The target was a Sel1 repeat family protein from Pseudomonadota.

Target sequence: MLAFALLAATTAIASADSVSRGSAAFHRGFYARAARELSPPAERGNAKALGLLGFMYEHGFGVPQAYDAAADLYCRGAEQGDPFAQAMLGLMYDKGHGVPEDFVLAYKWLNLAAARAGGREREAYLRFRDAVASKLSRNEIAAGQQFALGWVPGRPVLEPRPTGK

Starting binder, a nanobody numbered sequentially along its chain: EVQLVESGGGLVQAGGSLRLSCAASGFTFSDYRMGWYRQAPGKQRVVVASINMYGITDYPDSVKGRFTISRDNAKNTVYLQMNSLKPEDTAVYYCAKRKRGSPDFAHWGQGTQVTVSS

Predicted complex (target, then binder):
């Protein structure tokens, strides 16, 4: 019992250390190091690592710039409810980067991101959502709100229309 | 190359109906908001109907209830059913595809003339 609990705690600490080291390197501008530290936890599905590594691929920080890779990483983090990944995925839909442009989905993901974020991040996500809303009709905004209300963490994104994939 | 080809215009008496069609090619039709503009002589071009990739429609008050936009993604075609036509509806009607990165439509067709006589 005790040895089993200690082993589980050690594993959790090691995992958090890799994400923490990568995040710290990223914020200090050590991007190659950040990519090395964030890649293993992202492969294992850690939502924060997915969001940060996605941002690095979107901008070419420590890795070659690649919109398709960024969108995939953001989508995997967003499906877990990570508000940063949700907001960035929303902006990818707004720009059509790595995904087909879709302002209704952009609104959905930014609305979800704002709901889970606090403080300064929440205010930024609301501003992004409202900017996207200026490109939508009232009926389209209502659809984006319904898509957000219907979203369930850990499920694949629902696609109300056929995709090209 | 993007191509939008409008058809179905003509002369009709006030109170009558017309159905316009727009055949689209050169892009992934199902990914775009489509619309109909009209331009009367000496006037600015205005949007009279739009439909997005989810089938969500929007109309200005001047045509709401009389005009219906629809799309058939299997045929890459967008339609405008115009009922209860008025002389004020006389214009060249253009099919349009949404401009990437913008809420605005881009004009790509030659247009089809609709003339409503009193």

All structures and changes in binding described here were computed, not measured.

The first variant combined S to W at position 30, in CDR1, with K to N at position 99, in CDR3. Together the mutations greatly decreased the binder's predicted affinity. In the starting design, which served as the reference, S30 only grazed target R161 and K99 only grazed target E101. The variant could not be placed reliably on the target, so neither its new contacts nor the share of each mutation in the loss could be established. Both were discarded.

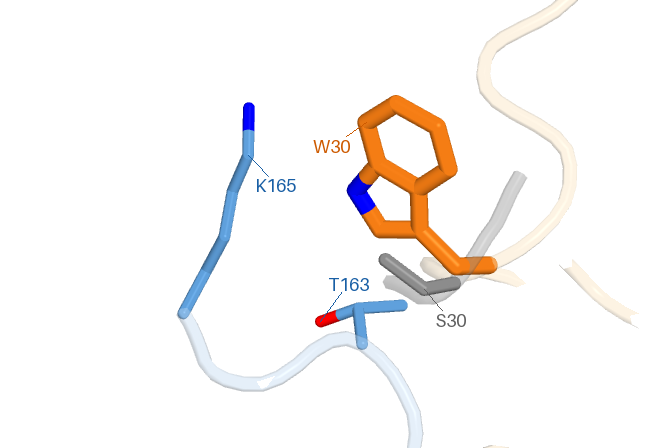
S to W at position 30 near target T163 and K165, with the old side chain in gray, the new one in orange and target residues in blue. Each close-up shows one of several predicted models, with close polar atoms joined by dashes; the text follows the consensus of the predictions, so the two can differ.

The next variant carried D to Y at position 31, in CDR1, and M to N at position 53, in CDR2. It was predicted to outperform the reference. D31 had formed a salt bridge with target R161, and M53 had rested against the same arginine. Now Y31 lay against target P100 and P162, while N53 hydrogen-bonded to target D102 and also touched P162.

Aromatic rings sit well against prolines, and an amide can donate a hydrogen bond to a carboxylate. These gains apparently outweighed the loss of the old contacts, which also included those of binder Y54, D58 and R98 with target R161, S137 and F103, respectively. The comparison could not divide the credit, and both mutations were carried forward in the new reference.

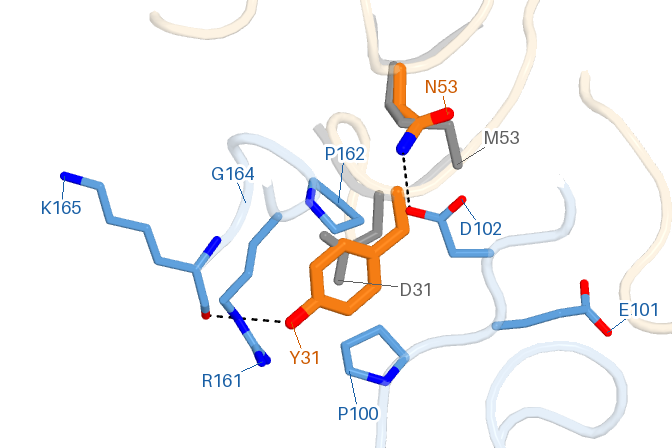
D to Y at position 31 and M to N at position 53, with target P100, D102, R161 and P162.

With S to R at position 102, in CDR3, modelled binding was far worse than that of the reference. S102 had just brushed target F103, and the arginine found no lasting partner. Elsewhere, binder D58 lost its hydrogen bonds to target S137 and N139, although it came to rest against S137. The larger residue may have shifted how the whole binder sat. Serine was retained.

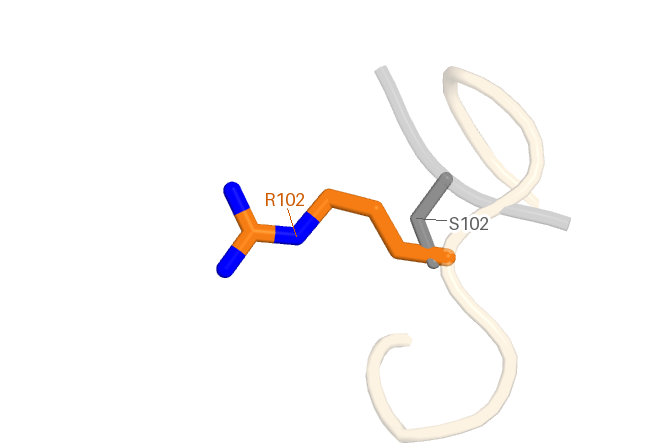
S to R at position 102, with no target residue near enough to be shown.

The variant with R to K at position 98, in CDR3, was computed to engage the target less strongly than the reference did. Both side chains formed a salt bridge with target E101, and the lysine also lay against target F103, so the contacts did not explain the decline. Arginine's broad guanidinium group may have met the carboxylate with better geometry. R98 stayed.

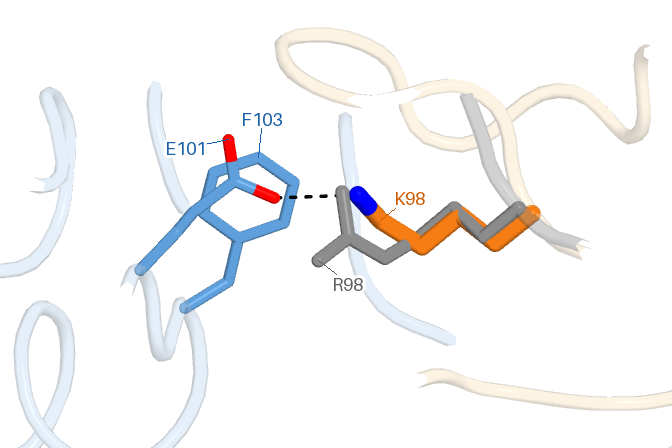
R to K at position 98, beside target E101 and F103.

Changing N to R at position 52, in CDR2, was expected to leave the nanobody binding much less tightly. N52 had nestled against target E140 and hydrogen-bonded to it, whereas the variant had no dependable binding position. An arginine beside a glutamate looks attractive on charge alone, but a site that fitted a short amide probably lacked room for it. The mutation was dropped.

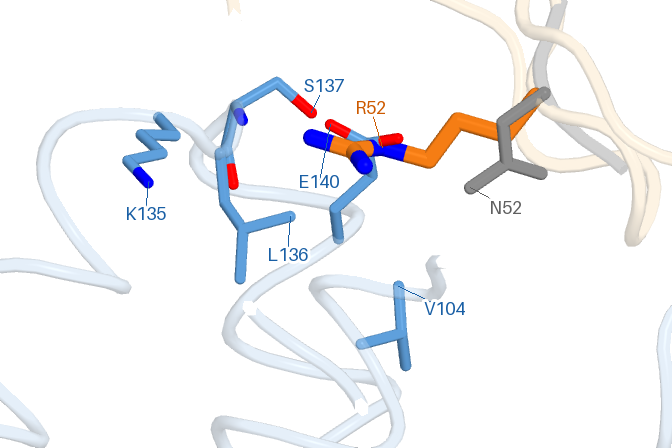
N to R at position 52, overlaid on the reference pose near target V104, K135 and E140.

Within the binder, Y to Q at position 31 left the predicted affinity about the same. Tyrosine's contacts with target P100 and P162 gave way to a glancing touch between glutamine and P100, while binder D58 gained contact with target S137. The ring thus seemed dispensable, which suggested that the earlier gain owed more to N53, or to the removal of D31, than to aromatic packing. The reference kept Y31.

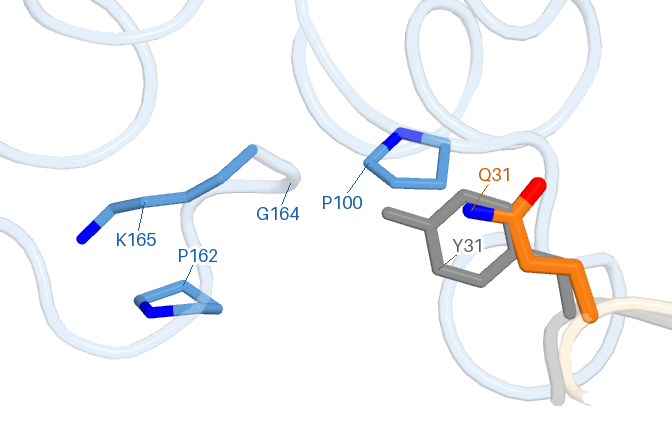
Y to Q at position 31, near target P100 and P162.

When S to G at position 30 was paired with Y to D at position 31, the reference remained the better binder in the prediction. S30 had leaned on target T163, a contact that glycine did not maintain. The aspartate, in place of tyrosine's two proline contacts, only skimmed target P100 and E101. Since neutral glutamine had been tolerated, a negative charge near E101 was a plausible cost, though the glycine could also have been responsible. Neither mutation was kept.

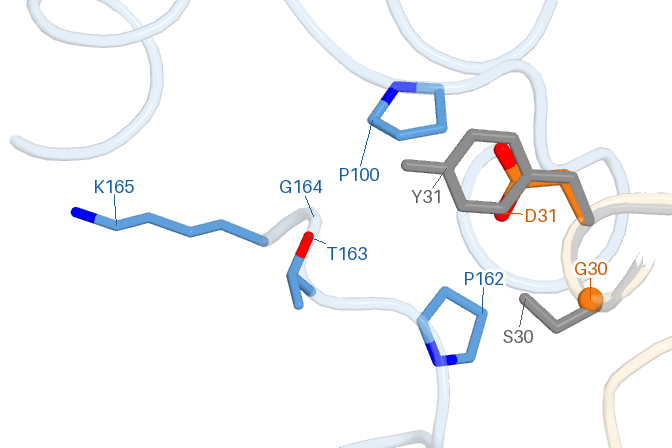
S to G at position 30 and Y to D at position 31, with target P100, P162 and T163.

Compared with the reference, a variant bearing N to S at position 53 and D to M at position 58 was predicted to bind far worse. Both CDR2 residues had supplied hydrogen bonds, N53 to target D102 and D58 to target S137 and N139. No trustworthy complex emerged for the variant. Serine may have been too short to reach its partner, and methionine could hardly replace a carboxylate's hydrogen bonds, but the two effects were not separated. The reference stood.

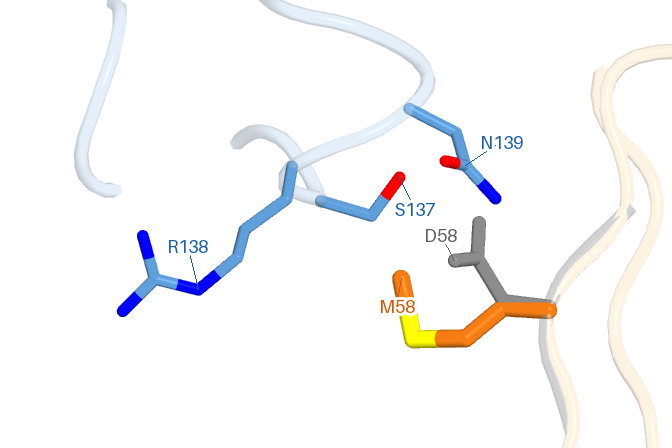
D to M at position 58, superimposed on the reference pose beside target S137, R138 and N139.

The variant with I to H at position 56, in CDR2, engaged the target much less strongly in the model than the reference did. I56 had lain against target N139 and E140, both in a helix, and with histidine the binder's placement became uncertain. Even polar residues offer carbon atoms to pack against, and a branched aliphatic side chain probably fitted these better than a flat, polar ring. Isoleucine was kept.

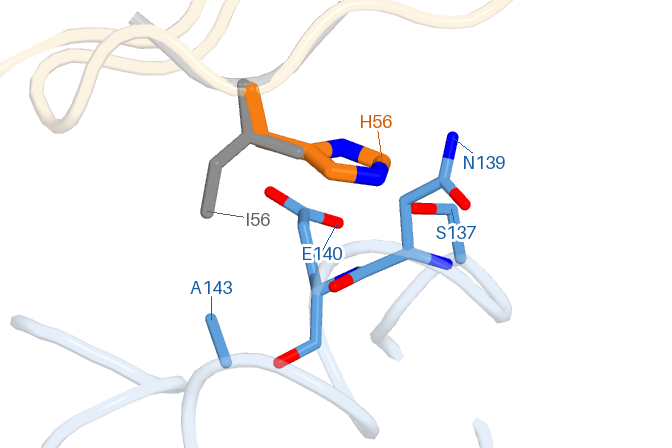
I to H at position 56, laid over the reference pose with target N139, E140 and A143.

N to T at position 53, together with G to D at position 101 in CDR3, was expected to leave binding far weaker. In the reference, N53 bonded to target D102 and G101 made a backbone hydrogen bond to target E101. The variant's contacts could not be assigned with confidence. Aspartate would have brought both bulk and a like charge toward E101, and threonine might have missed D102, so either could have caused the loss. Both were set aside.

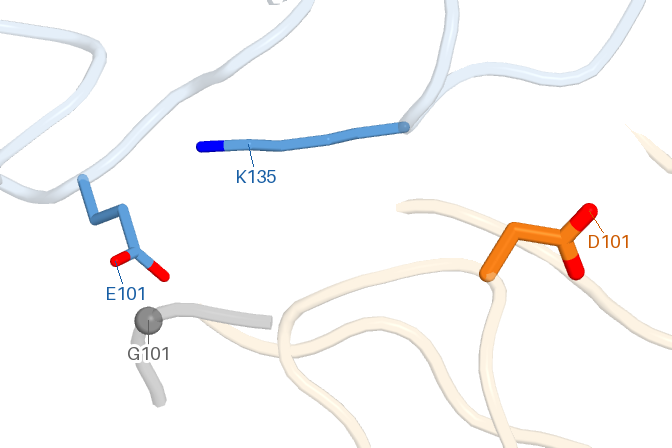
G to D at position 101, placed on the reference pose near target E101 and K135.

The mutation of S to M at position 102 sharply decreased the computed affinity. Serine's only contact had been a faint one with target F103, yet the methionine variant had no well-defined position on the target. So small a contact did not account for so large an effect. Because methionine is neutral, the result suggested that charge alone had not been the trouble with arginine here. The reference was unchanged.

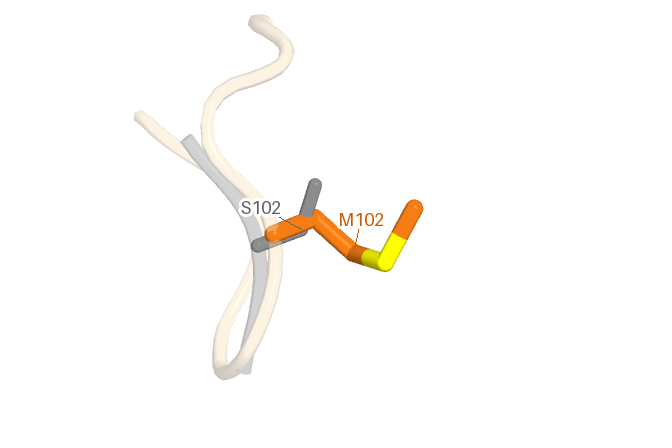
S to M at position 102, with no target residue within drawing distance.

With Y to M at position 54, in CDR2, the reference was by far the better predicted binder. Y54 had hydrogen-bonded to target D102 while pressing against it and against target V104 and F147. Methionine kept the V104 and F147 contacts and reached target L105 and P160, and binder D58 gained contact with target S137, but position 54 no longer engaged D102. Additional nonpolar contact was apparently a poor exchange for a rigid ring with a hydrogen-bonding hydroxyl. Tyrosine remained.

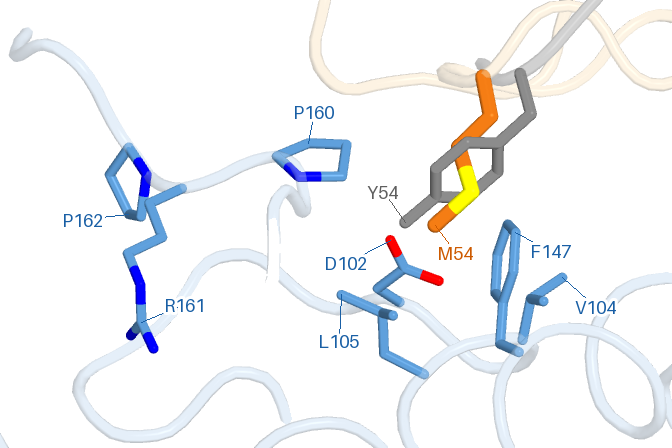
Y to M at position 54, among target D102, V104, L105, F147 and P160.

Relative to the reference, S to I at position 102 gave far worse modelled binding. Where serine had lightly touched target F103, no reliable arrangement was found for isoleucine. A branched side chain thus fared like the long, flexible ones, and was likewise rejected. The CDR3 loop may have needed a small residue here to hold its shape, although the target contacts could not show this.

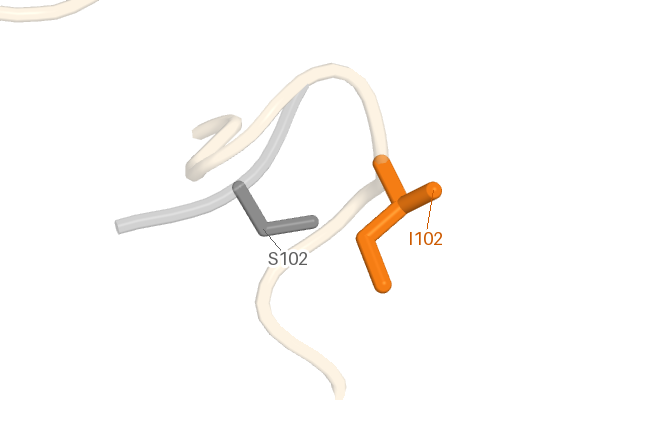
S to I at position 102, overlaid on the reference pose with no target residue close enough to appear.

A variant joining G to D at position 101 with S to R at position 102 was predicted to engage the target far less strongly than the reference did. It gave no credible complex in which to trace the backbone hydrogen bond to target E101 or the slight contact with target F103. The arginine had been very costly alone, so this result said little about the aspartate except that it offered no rescue. The pair was discarded.

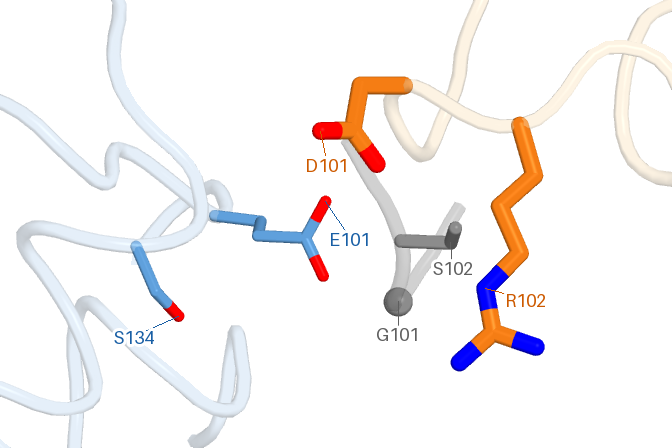
G to D at position 101 and S to R at position 102, set on the reference pose near target E101 and S134.

Mutating N to F at position 53 was expected to leave the binder holding the target much less tightly. Asparagine had bonded to target D102 and rested against target P162, while the phenylalanine variant could not be positioned with any certainty. A phenyl ring might suit a proline, but it is bulky and offers a carboxylate no hydrogen bond. A compact polar residue seemed the better match, and N53 was retained.

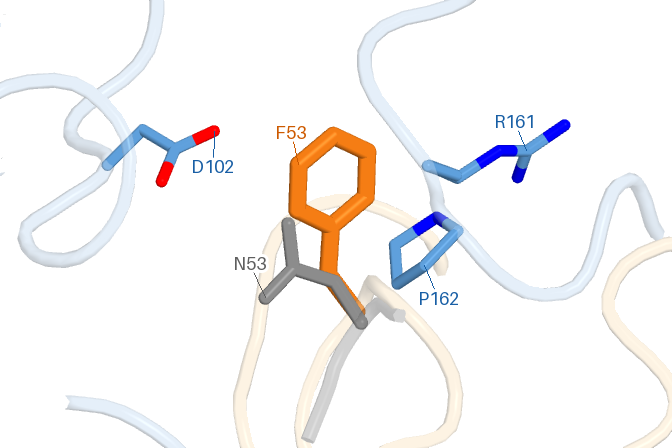
N to F at position 53, with target D102, R161 and P162.

In CDR1, the change of R to K at position 33 greatly increased the binder's predicted affinity. Arginine had formed a salt bridge with target E140 and a hydrogen bond to the backbone of target K135. Lysine kept only the salt bridge, while binder R98 regained its contact with target F103.

These contacts did not fully explain the size of the gain. The smaller charged group may have fitted beside E140 more easily and allowed CDR3 to settle against the target. The same substitution had been unfavorable at position 98, a reminder that even a conservative mutation depends on its surroundings. The K33 variant became the reference.

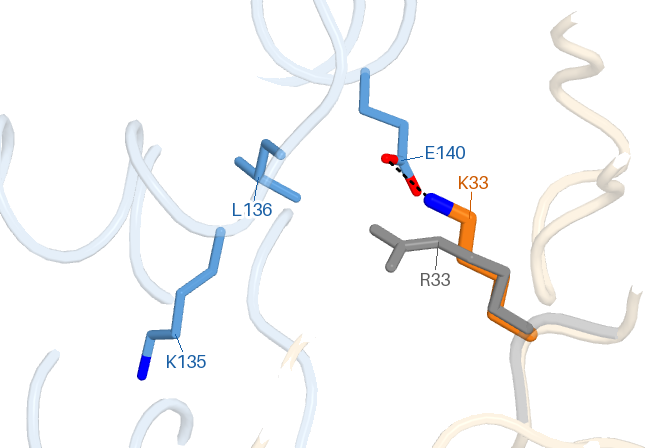
R to K at position 33, beside target K135, L136 and E140.

When N to D at position 53 and G to H at position 55 were introduced into CDR2, the reference was predicted to remain much the better binder. N53 had hydrogen-bonded to target D102, G55 had made no persistent target contact, and the variant's binding position was unresolved. Aspartate would have set one carboxylate against another, and histidine may have strained a turn that relied on glycine's flexibility. Neither effect was isolated, and neither mutation was adopted.

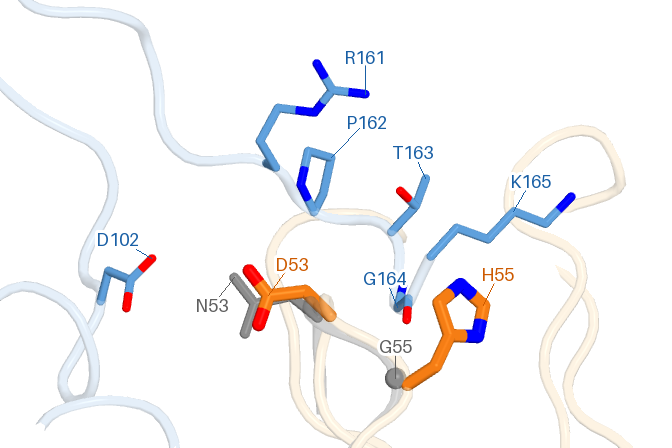
N to D at position 53 and G to H at position 55, superimposed on the reference pose near target D102, R161 and P162.

Against the reference, the variant with D to Y at position 58 was computed to bind far worse. D58 had hydrogen-bonded to target S137 and N139, despite lying close to the like charge of target E140. Tyrosine removed that charge but yielded no convincing complex. The short side chain and its hydrogen bonds were probably worth more than relief from the repulsion, and D58 was kept.

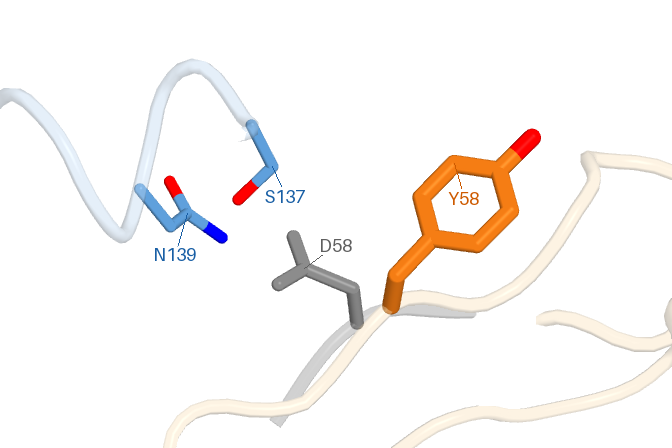
D to Y at position 58, next to target S137 and N139.

The best design overall carried D to Y at position 31, R to K at position 33 and M to N at position 53. It was predicted to bind far better than the starting design, and its interface was modelled with confidence.

Its sequence was: EVQLVESGGGLVQAGGSLRLSCAASGFTFSYYKMGWYRQAPGKQRVVVASINNYGITDYPDSVKGRFTISRDNAKNTVYLQMNSLKPEDTAVYYCAKRKRGSPDFAHWGQGTQVTVSS

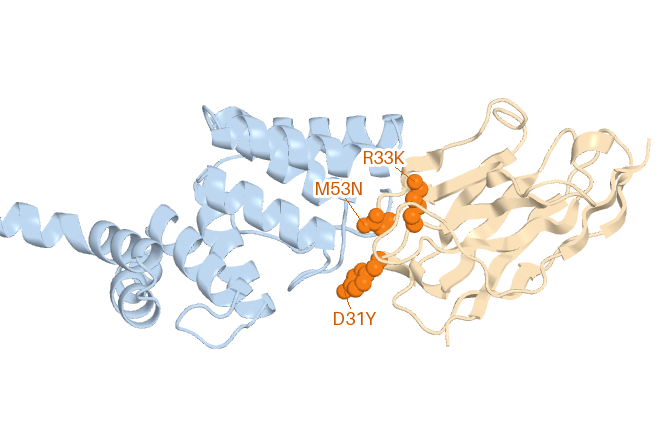
The whole final complex, with the target in pale blue, the binder in pale orange and the side chains that differ from the start as orange spheres.

The predictions favored a binder that met the target's acidic E101, D102 and E140 with closely fitted partners. Target E140 was best served by lysine at binder position 33 and a short amide at 52. Nearby, the binder's aliphatic I56 covered the target helix at N139, E140 and A143, its T57 made a backbone hydrogen bond to target N139, and its D58 bonded to target S137 and N139. Target D102 was suited by the hydrogen-bond donors N53 and Y54 of the binder, with the tyrosine also lying against target V104 and F147. Target E101 was met by arginine, in preference to lysine, at binder position 98 and by a backbone hydrogen bond from glycine at 101. Binder R100 and P103 contacted target G96 and K135, respectively, but were never varied.

Binder position 31 accepted tyrosine or glutamine about equally. The predictions disfavored larger side chains at positions 52, 58 and 102, phenylalanine at 53, methionine at 54 and histidine at 56. Aspartate at 31, 53 or 101, near the target's own acids, also appeared best avoided, although that evidence came only from paired mutations.